# Designing a Nanobody Against a PqqD Family Protein

The surface this nanobody covers is part acid, part grease. One face of a target helix carries several aspartates, then gives way to a run of leucine, alanine and glycine, with the edge of a strand alongside. The target is a PqqD family protein from an unclassified Pseudonocardia, and a good binder has to satisfy both halves of that patch.

Nothing here was measured in a lab: the structures are modelled, and each effect is called from a structure prediction model's own confidence in the interface.

Target sequence: MGGVTVRPVTGVDARVLDNGWMELHHPGGGALLCNLEETAMWLCLAENGWHVGDAAIRLADAWGCQPWNVRDRMNDWLDGLLAAGLVTHTPK

Starting nanobody sequence: QVQLVESGGALVQPGGSLRLSCAASGFSGPITVVRWYRQAPGKEREWVAGMSVRNGRISYEDSVKGRFTISRDDARNTVYLQMNSLKPEDTAVYYCNVLSDDEYWGQGTQVTVSS

This is the structural model for those sequences.
Amino acid sequence: MGGVTVRPVTGVDARVLDNGWMELHHPGGGALLCNLEETAMWLCLAENGWHVGDAAIRLADAWGCQPWNVRDRMNDWLDGLLAAGLVTHTPK
Amino acid sequence: QVQLVESGGALVQPGGSLRLSCAASGFSGPITVVRWYRQAPGKEREWVAGMSVRNGRISYEDSVKGRFTISRDDARNTVYLQMNSLKPEDTAVYYCNVLSDDEYWGQGTQVTVSS
């Protein structure tokens, strides 16, 4: 079965802080603080249509890493966002 | 055929405890995220708690933090929600939600907290 795509839940508010970290707020009260790496992943996903593969390639180039390594890190982080109700699967 | 069956909902007095269960079966792929939602009368369904199966990360909605605990039994493929210090505002239908190859919902179990 093909991969799952994600997107922010409607109403999620993302605010980049002065130190480059980011706060993600769900209208339902869920909140998450994202460090520099996680913030970069969020912004790169948003710029690449929320396609994990495309974002991972872009970040791997910028970070000097293999795309599969970045993809694994992004998927682990995204599972946490899914658990926190901050992102959801995109209908096919 | 995927099935999610919730159980454990009941009428309980304020301050009481309940443990909800969600038995998951029929999945063709790995379960990646488990969540609990609730819907009070006249309100929208809201996220309550979630757990990433892969890395064990757990999150709670602010009003239940410290009172509710999500857990999972991998061997039985069952998700639990332990609810302590229950309040009248916790009254709702509670839904199990599972992410795998798709998003799946249970039918819900009624929790009523009334003095």

Residues are numbered straight along each chain, not by an antibody scheme. In the starting model, the binder's Arg54 forms a salt bridge with target Asp79, and the side chain of Asn55 hydrogen-bonds to the backbone of Asp76. On the greasy side, Val33 packs against Asp79, Leu82 and Ala83, while Trp47 covers Gly30 and Ala83 to Gly85. Arg35 and Trp47 also hydrogen-bond to the target's backbone, at Leu82 and Ala83. This is the first template.

## 1. Gly50, Arg54 and Asp102

Consider asparagine in place of Gly50, asparagine in place of Arg54 and valine in place of Asp102, which together are predicted to worsen binding greatly. Arg54 held Asp79 by a salt bridge, Gly50 only grazed Ala83, and Asp102 had no steady contact. The model finds no trustworthy placement for the new design. Losing the positive charge beside an acid may contribute, but the three mutations are not separated. The template stays.

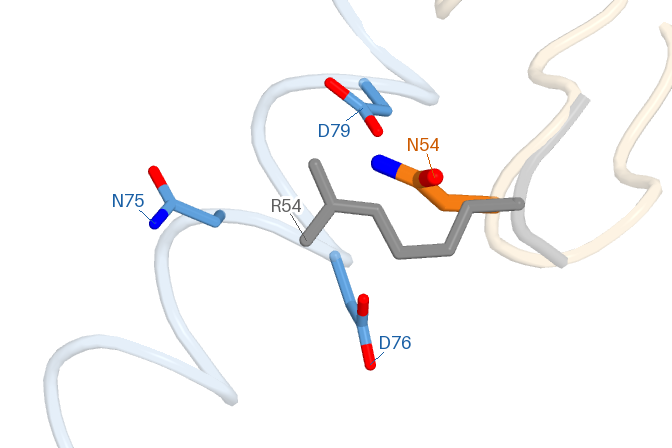
Asparagine in place of Arg54, laid onto the earlier pose, near target Asn75, Asp76 and Asp79; old side chain gray, new one orange, target residues blue. These views use one predicted model apiece and draw its polar contacts as dashes; some don't hold up in repeat predictions, and the text doesn't count them.

## 2. Asn55, Ser59 and Asp101

Introduced into the template, leucine in place of Asn55, aspartate in place of Ser59 and threonine in place of Asp101 produce a large predicted loss in binding. Asn55 had bonded to the backbone of Asp76, and Ser59 had packed on Ala84; Asp101 touched nothing steadily. Leucine cannot make a side-chain hydrogen bond, which may matter here, though the blame cannot be assigned. The template is unchanged.

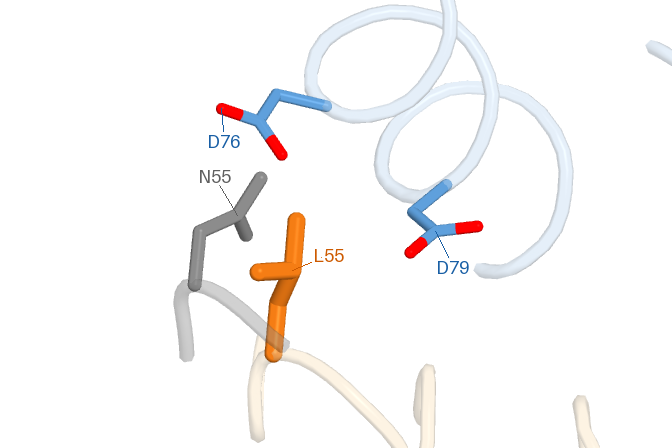
Leucine in place of Asn55, near target Asp76 and Asp79.

## 3. Val33, Asn55 and Ser59

When serine in place of Val33, tryptophan in place of Asn55 and tryptophan in place of Ser59 are introduced into the template, predicted binding declines sharply. Val33 sat against Asp79, Leu82 and Ala83, and the other two held Asp76 and Ala84. With no reliable pose, the new contacts are unknown. One plausible factor is size: two small or modest side chains become very bulky. The template carries on as before.

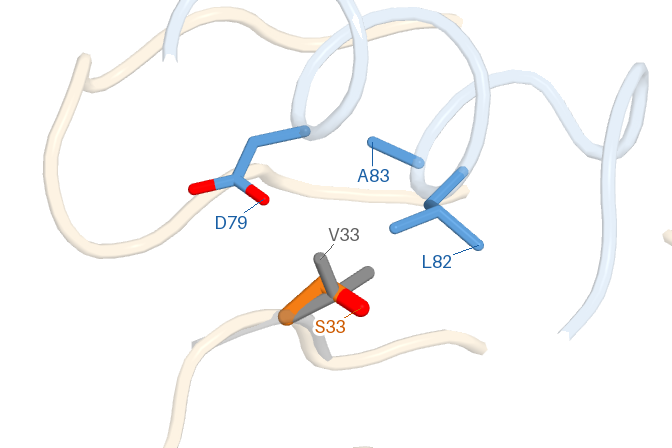
Serine in place of Val33, laid onto the earlier pose, near target Asp79, Leu82 and Ala83.

## 4. Val33, Gly50 and Arg57

Consider isoleucine in place of Val33, phenylalanine in place of Gly50 and glutamine in place of Arg57, which as a set are predicted to weaken binding a great deal. Val33 and Arg57 had packed on the target, the latter on Leu32, while Gly50 lay lightly against Ala83. Isoleucine keeps the greasy character of valine, so the large ring at position 50 is a likelier suspect, but no more than that. None of the three is kept.

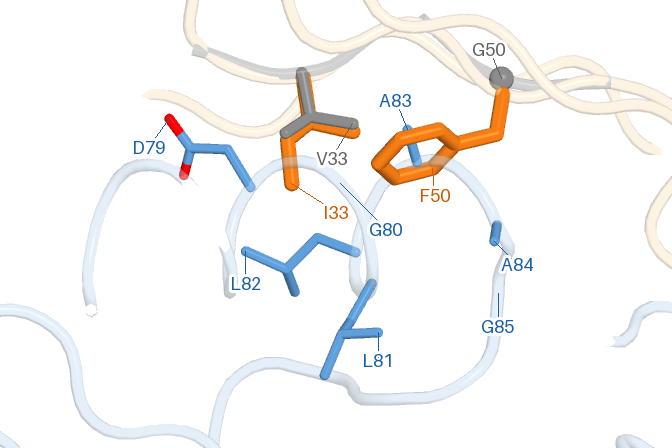
Isoleucine in place of Val33 and phenylalanine in place of Gly50, laid onto the earlier pose, near target residues Asp79 to Gly85.

## 5. Arg57

Introduced into the template, lysine in place of Arg57 produces no net change in predicted binding. The arginine packed on Leu32; the lysine only skims Gly80 and Ala83. Both side chains are long and positively charged, which may be why the exchange costs so little. The template keeps its arginine.

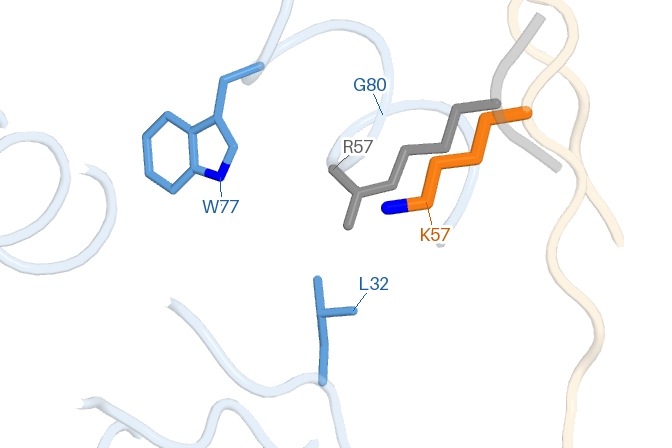
Lysine in place of Arg57, near target Leu32, Trp77 and Gly80.

## 6. Arg54, Asn55 and Arg57

When lysine in place of Arg54, tyrosine in place of Asn55 and valine in place of Arg57 are introduced into the template, binding is predicted to fall steeply. The old trio supplied the salt bridge to Asp79, the bond to Asp76's backbone and the packing on Leu32. Lysine preserves the charge, so the trouble may lie more with the other two, yet the confident pose is gone and the design cannot say which. The template stands.

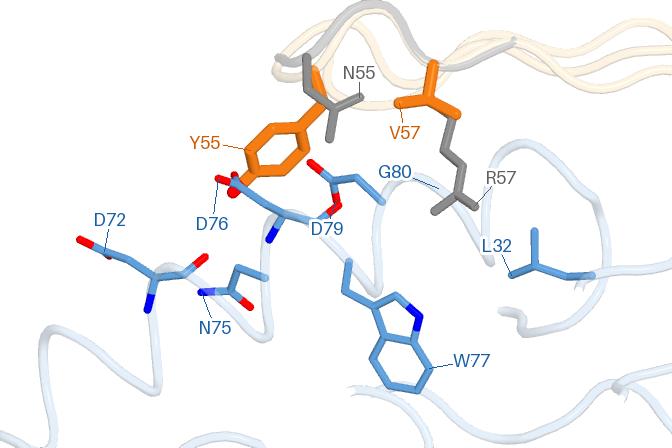
Tyrosine in place of Asn55 and valine in place of Arg57, laid onto the earlier pose, near target residues including Leu32, Asp76 and Gly80.

## 7. Glu103

Consider aspartate in place of Glu103, which is predicted to worsen binding. This is a single mutation, so the effect belongs to it. Glu103 made only a light contact with target Thr88, and the shorter aspartate leaves the model unsure of the pose. Charge is unchanged, so length is the obvious difference, but so slight a contact does not really explain the loss. Glutamate remains.

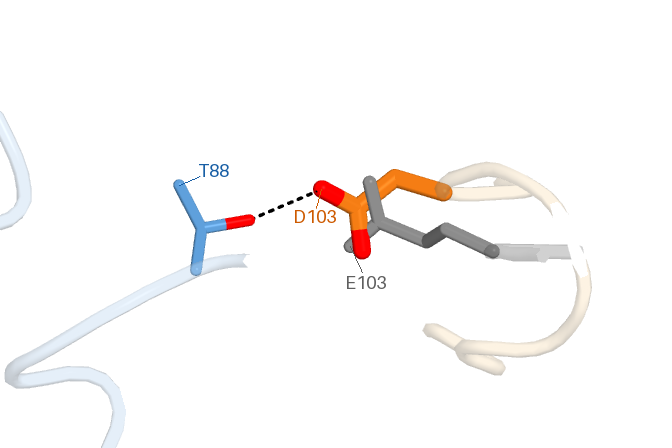
Aspartate in place of Glu103, near target Thr88.

## 8. Met51, Asp101 and Glu103

Introduced into the template, serine in place of Met51, tyrosine in place of Asp101 and serine in place of Glu103 produce no net change in predicted binding. Position 51 brushes Ala83 before and after, position 101 stays clear of the target, and position 103 loses its light touch on Thr88. Meanwhile Arg54 gains a salt bridge with Asp72, which may offset that loss. None of these mutations is carried forward.

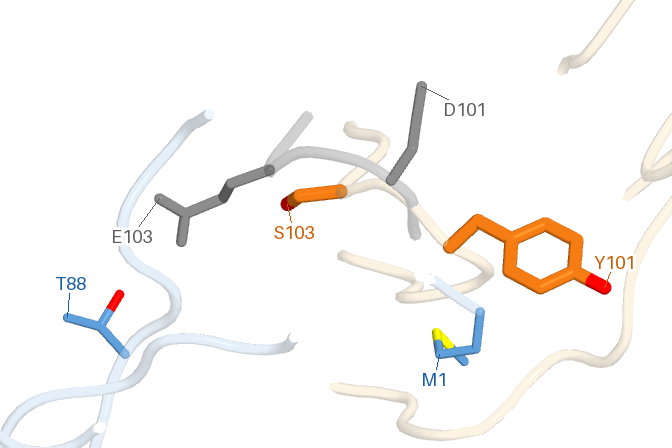
Tyrosine in place of Asp101 and serine in place of Glu103, near target Met1 and Thr88.

## 9. Ser52

When alanine in place of Ser52 is introduced into the template, predicted binding improves. Both side chains pack on Asp79, so the direct contact looks much the same. What moves is the neighbor: Arg54 trades its salt bridge with Asp79 for one with Asp72. Serine's hydroxyl had no recorded hydrogen bond to the target, so losing it may cost little, though the contacts do not fully explain the gain. Alanine joins the template.

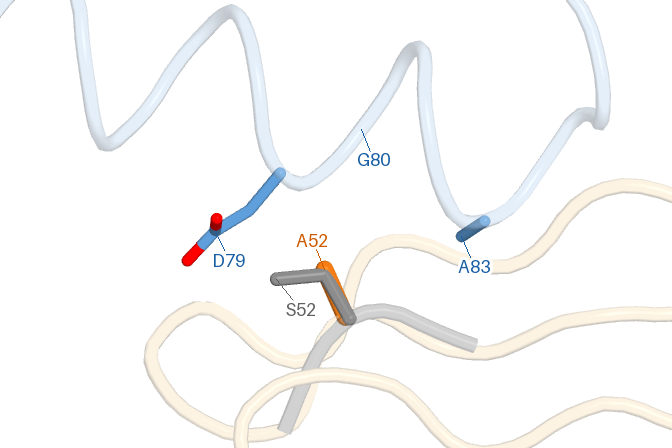
Alanine in place of Ser52, near target Asp79, Gly80 and Ala83.

## 10. Arg54, Ser59 and Asp101

Consider tyrosine in place of Arg54, aspartate in place of Ser59 and asparagine in place of Asp101, which together are predicted to worsen binding greatly. In the current template, Arg54 bridges Asp72 and Asp76, and Ser59 packs on Ala84. Tyrosine carries no positive charge to answer those acids, a likely but unproven part of a failure that leaves no dependable pose. The template, with Ala52, is retained.

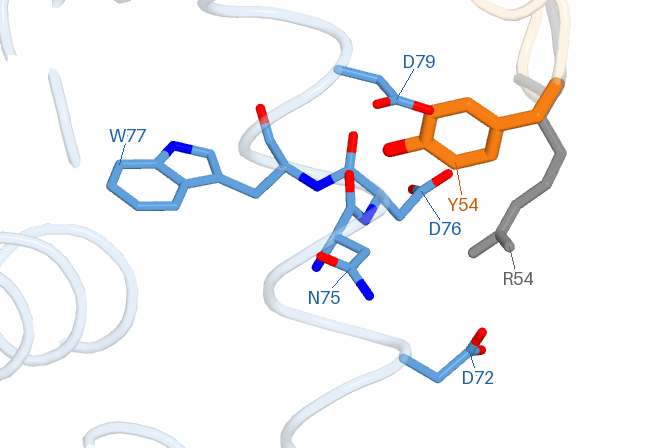
Tyrosine in place of Arg54, laid onto the earlier pose, near target Asp72, Asn75, Asp76, Trp77 and Asp79.

## 11. Gly50, Asn55 and Ser59

Introduced into the template, glutamine in place of Gly50, threonine in place of Asn55 and glutamine in place of Ser59 produce a large predicted loss in binding. Asn55 had been packing on Asp76 and hydrogen-bonding to both its side chain and backbone; Gly50 and Ser59 lay near Ala83 and Ala84. The model cannot place the result with confidence. Longer side chains at the two small positions may crowd the interface. The template does not change.

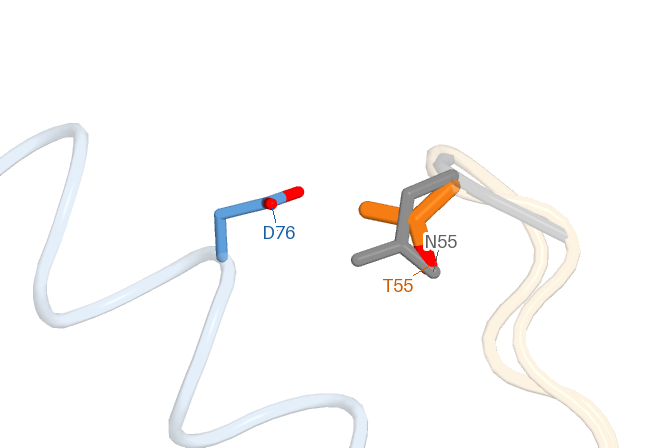
Threonine in place of Asn55, laid onto the earlier pose, near target Asp76.

## 12. Gly50, Ala52 and Ser59

When tyrosine in place of Gly50, tyrosine in place of Ala52 and leucine in place of Ser59 are introduced into the template, predicted binding drops severely. These small residues sat against Ala83, Asp79 and Ala84 respectively. All three become much larger, and crowding is a reasonable inference, although no single mutation can be singled out and the new pose is not credible. The small residues stay.

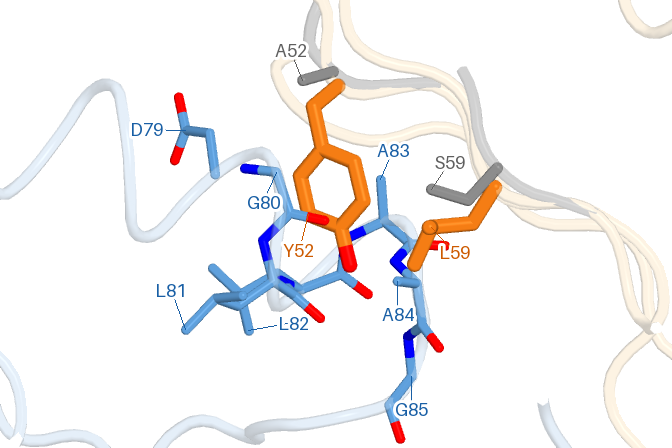
Tyrosine in place of Ala52 and leucine in place of Ser59, laid onto the earlier pose, near target residues Asp79 to Gly85.

## 13. Thr32, Arg54 and Leu99

Consider arginine in place of Thr32, lysine in place of Arg54 and isoleucine in place of Leu99, which as a set are predicted to improve binding. Thr32 had only grazed Asp79; Arg32 packs on it and forms a salt bridge. Lys54 keeps a salt bridge with Asp76 but gives up Asp72, and Ile99 reaches His89 as well as Leu82. Asn55 loses its contacts with Asp76. The added charge pairing at Asp79 may outweigh that, but credit is shared. All three enter the template.

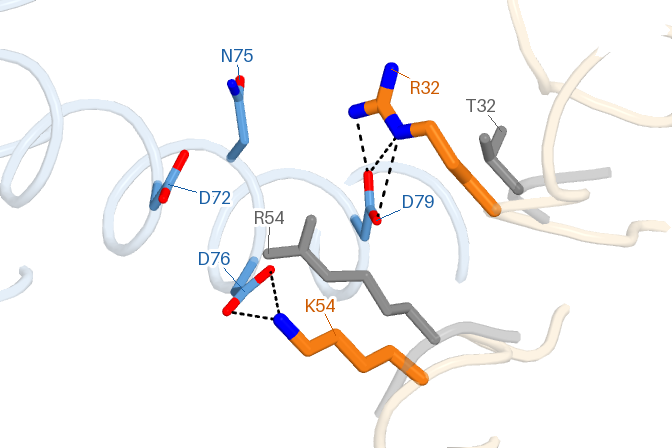
Arginine in place of Thr32 and lysine in place of Arg54, near target Asp72, Asn75, Asp76 and Asp79.

## 14. Gly29, Asn55 and Arg57

Introduced into the template, phenylalanine in place of Gly29, threonine in place of Asn55 and phenylalanine in place of Arg57 produce a predicted gain in binding. Phe29 makes no steady contact, as Gly29 did not. Thr55 packs on Asp76, where Asn55 had gone idle, and Phe57 packs on Leu32 and Gly80, which Arg57 barely met or missed. A greasy ring suits leucine, a likely contributor, but the mutations came together. All three are carried forward.

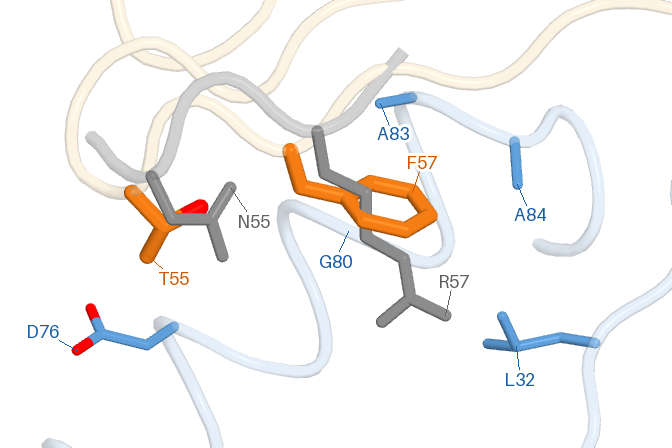
Phenylalanine in place of Arg57 and threonine in place of Asn55, near target Leu32, Asp76, Gly80, Ala83 and Ala84.

## 15. Gly50

When methionine in place of Gly50 is introduced into the template, binding is predicted to decline sharply. Gly50 now shares a backbone-to-backbone hydrogen bond with Ala83, and with methionine the model loses its confident pose. This mutation stands alone, so the loss is its own. A long side chain probably needs room that this close approach does not offer. Glycine stays.

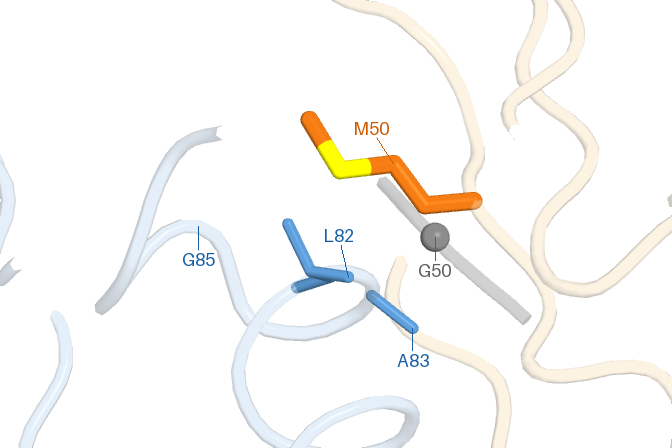
Methionine in place of Gly50, near target Leu82, Ala83 and Gly85.

## 16. Lys54

Consider asparagine in place of Lys54, which is predicted to leave binding essentially alone. The lysine packs on Asp76 and forms a salt bridge with it; the asparagine swaps these for a hydrogen bond to the same residue. A polar side chain that still engages the acid may be enough here, even without a charge. The template keeps its lysine.

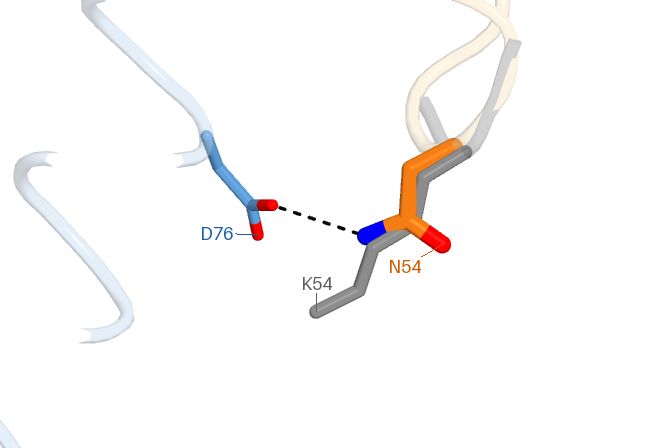
Asparagine in place of Lys54, near target Asp76.

## 17. Arg32, Ile99 and Ser100

Introduced into the template, glutamate in place of Arg32, leucine in place of Ile99 and isoleucine in place of Ser100 produce a large predicted loss in binding. Arg32's salt bridge with Asp79 gives way to two negative charges close together, whose repulsion is the likeliest cause. Leu99 packs on His89 instead of Leu82, and Ile100 loses a faint touch on Val4, so those changes may contribute. The template is unaltered.

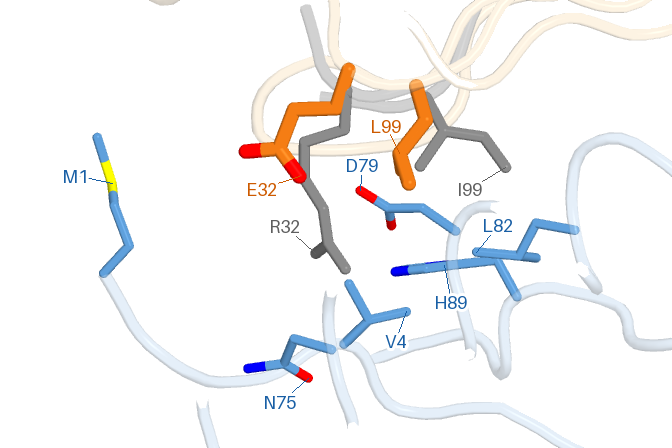
Glutamate in place of Arg32 and leucine in place of Ile99, near target residues including Val4, Asp79, Leu82 and His89.

## 18. Ser28, Arg32 and Phe57

When threonine in place of Ser28, isoleucine in place of Arg32 and leucine in place of Phe57 are introduced into the template, predicted binding declines. Position 28 has no steady contact either way. Ile32 merely brushes Val4 and Asp79, Leu57 retains just a light touch on Gly80, and Gly50's backbone bond to Ala83 disappears. Losing a charge beside an acid is a plausible factor, but the mutations are not separated. None is kept.

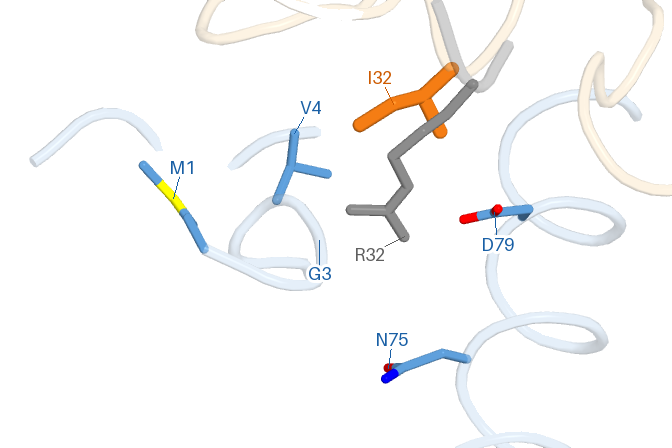
Isoleucine in place of Arg32, near target Met1, Gly3, Val4, Asn75 and Asp79.

## The final design

The best design is therefore the template from design 14. It differs from the start by Phe29, Arg32, Ala52, Lys54, Thr55, Phe57 and Ile99, and its predicted binding is far better, with a confidently modelled interface.

Final nanobody sequence: QVQLVESGGALVQPGGSLRLSCAASGFSFPIRVVRWYRQAPGKEREWVAGMAVKTGFISYEDSVKGRFTISRDDARNTVYLQMNSLKPEDTAVYYCNVISDDEYWGQGTQVTVSS

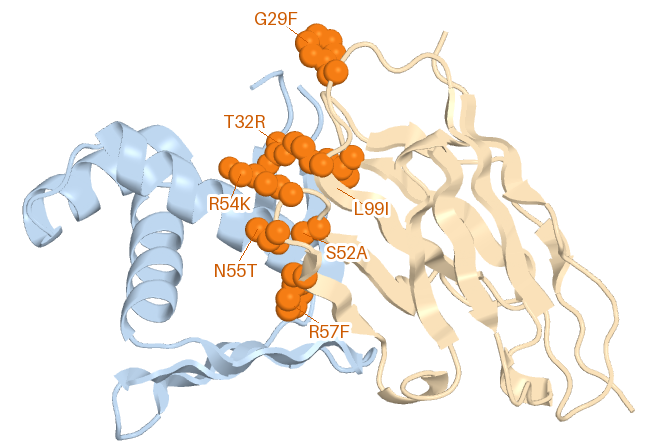
The whole final complex, target pale blue and binder pale orange, with the side chains that differ from the start as orange spheres.

## What this target wants from a binder

The predictions favor a binder that answers the acids on one side and stays small and snug on the other. Near Asp79, they favor a positive charge at position 32; glutamate and isoleucine both came with losses there, though always alongside other mutations. At position 54, facing Asp76, lysine serves well, and asparagine does about as well in the final setting. Threonine at 55 packs on Asp76 in the best design, yet it also appeared in a failed one, so its value seems to depend on its surroundings.

On the greasy side, Val33, Arg35 and Trp47 hold Leu82, Ala83 and their neighbors throughout the successful designs. Both replacements of Val33 came in failed sets, so keeping it is the cautious choice. At position 57, an aromatic ring over Leu32 and Gly80 looks favorable, as does isoleucine at 99 against Leu82, but neither was tested alone.

The clearest warning is at position 50: every side chain tried in place of glycine came with a large predicted loss, and methionine did so by itself. Small residues also look best at 52, where alanine alone brought a gain, and at 59, where every replacement for serine sat in a failed set. Glu103 is worth keeping over aspartate, even though its contacts do not fully say why.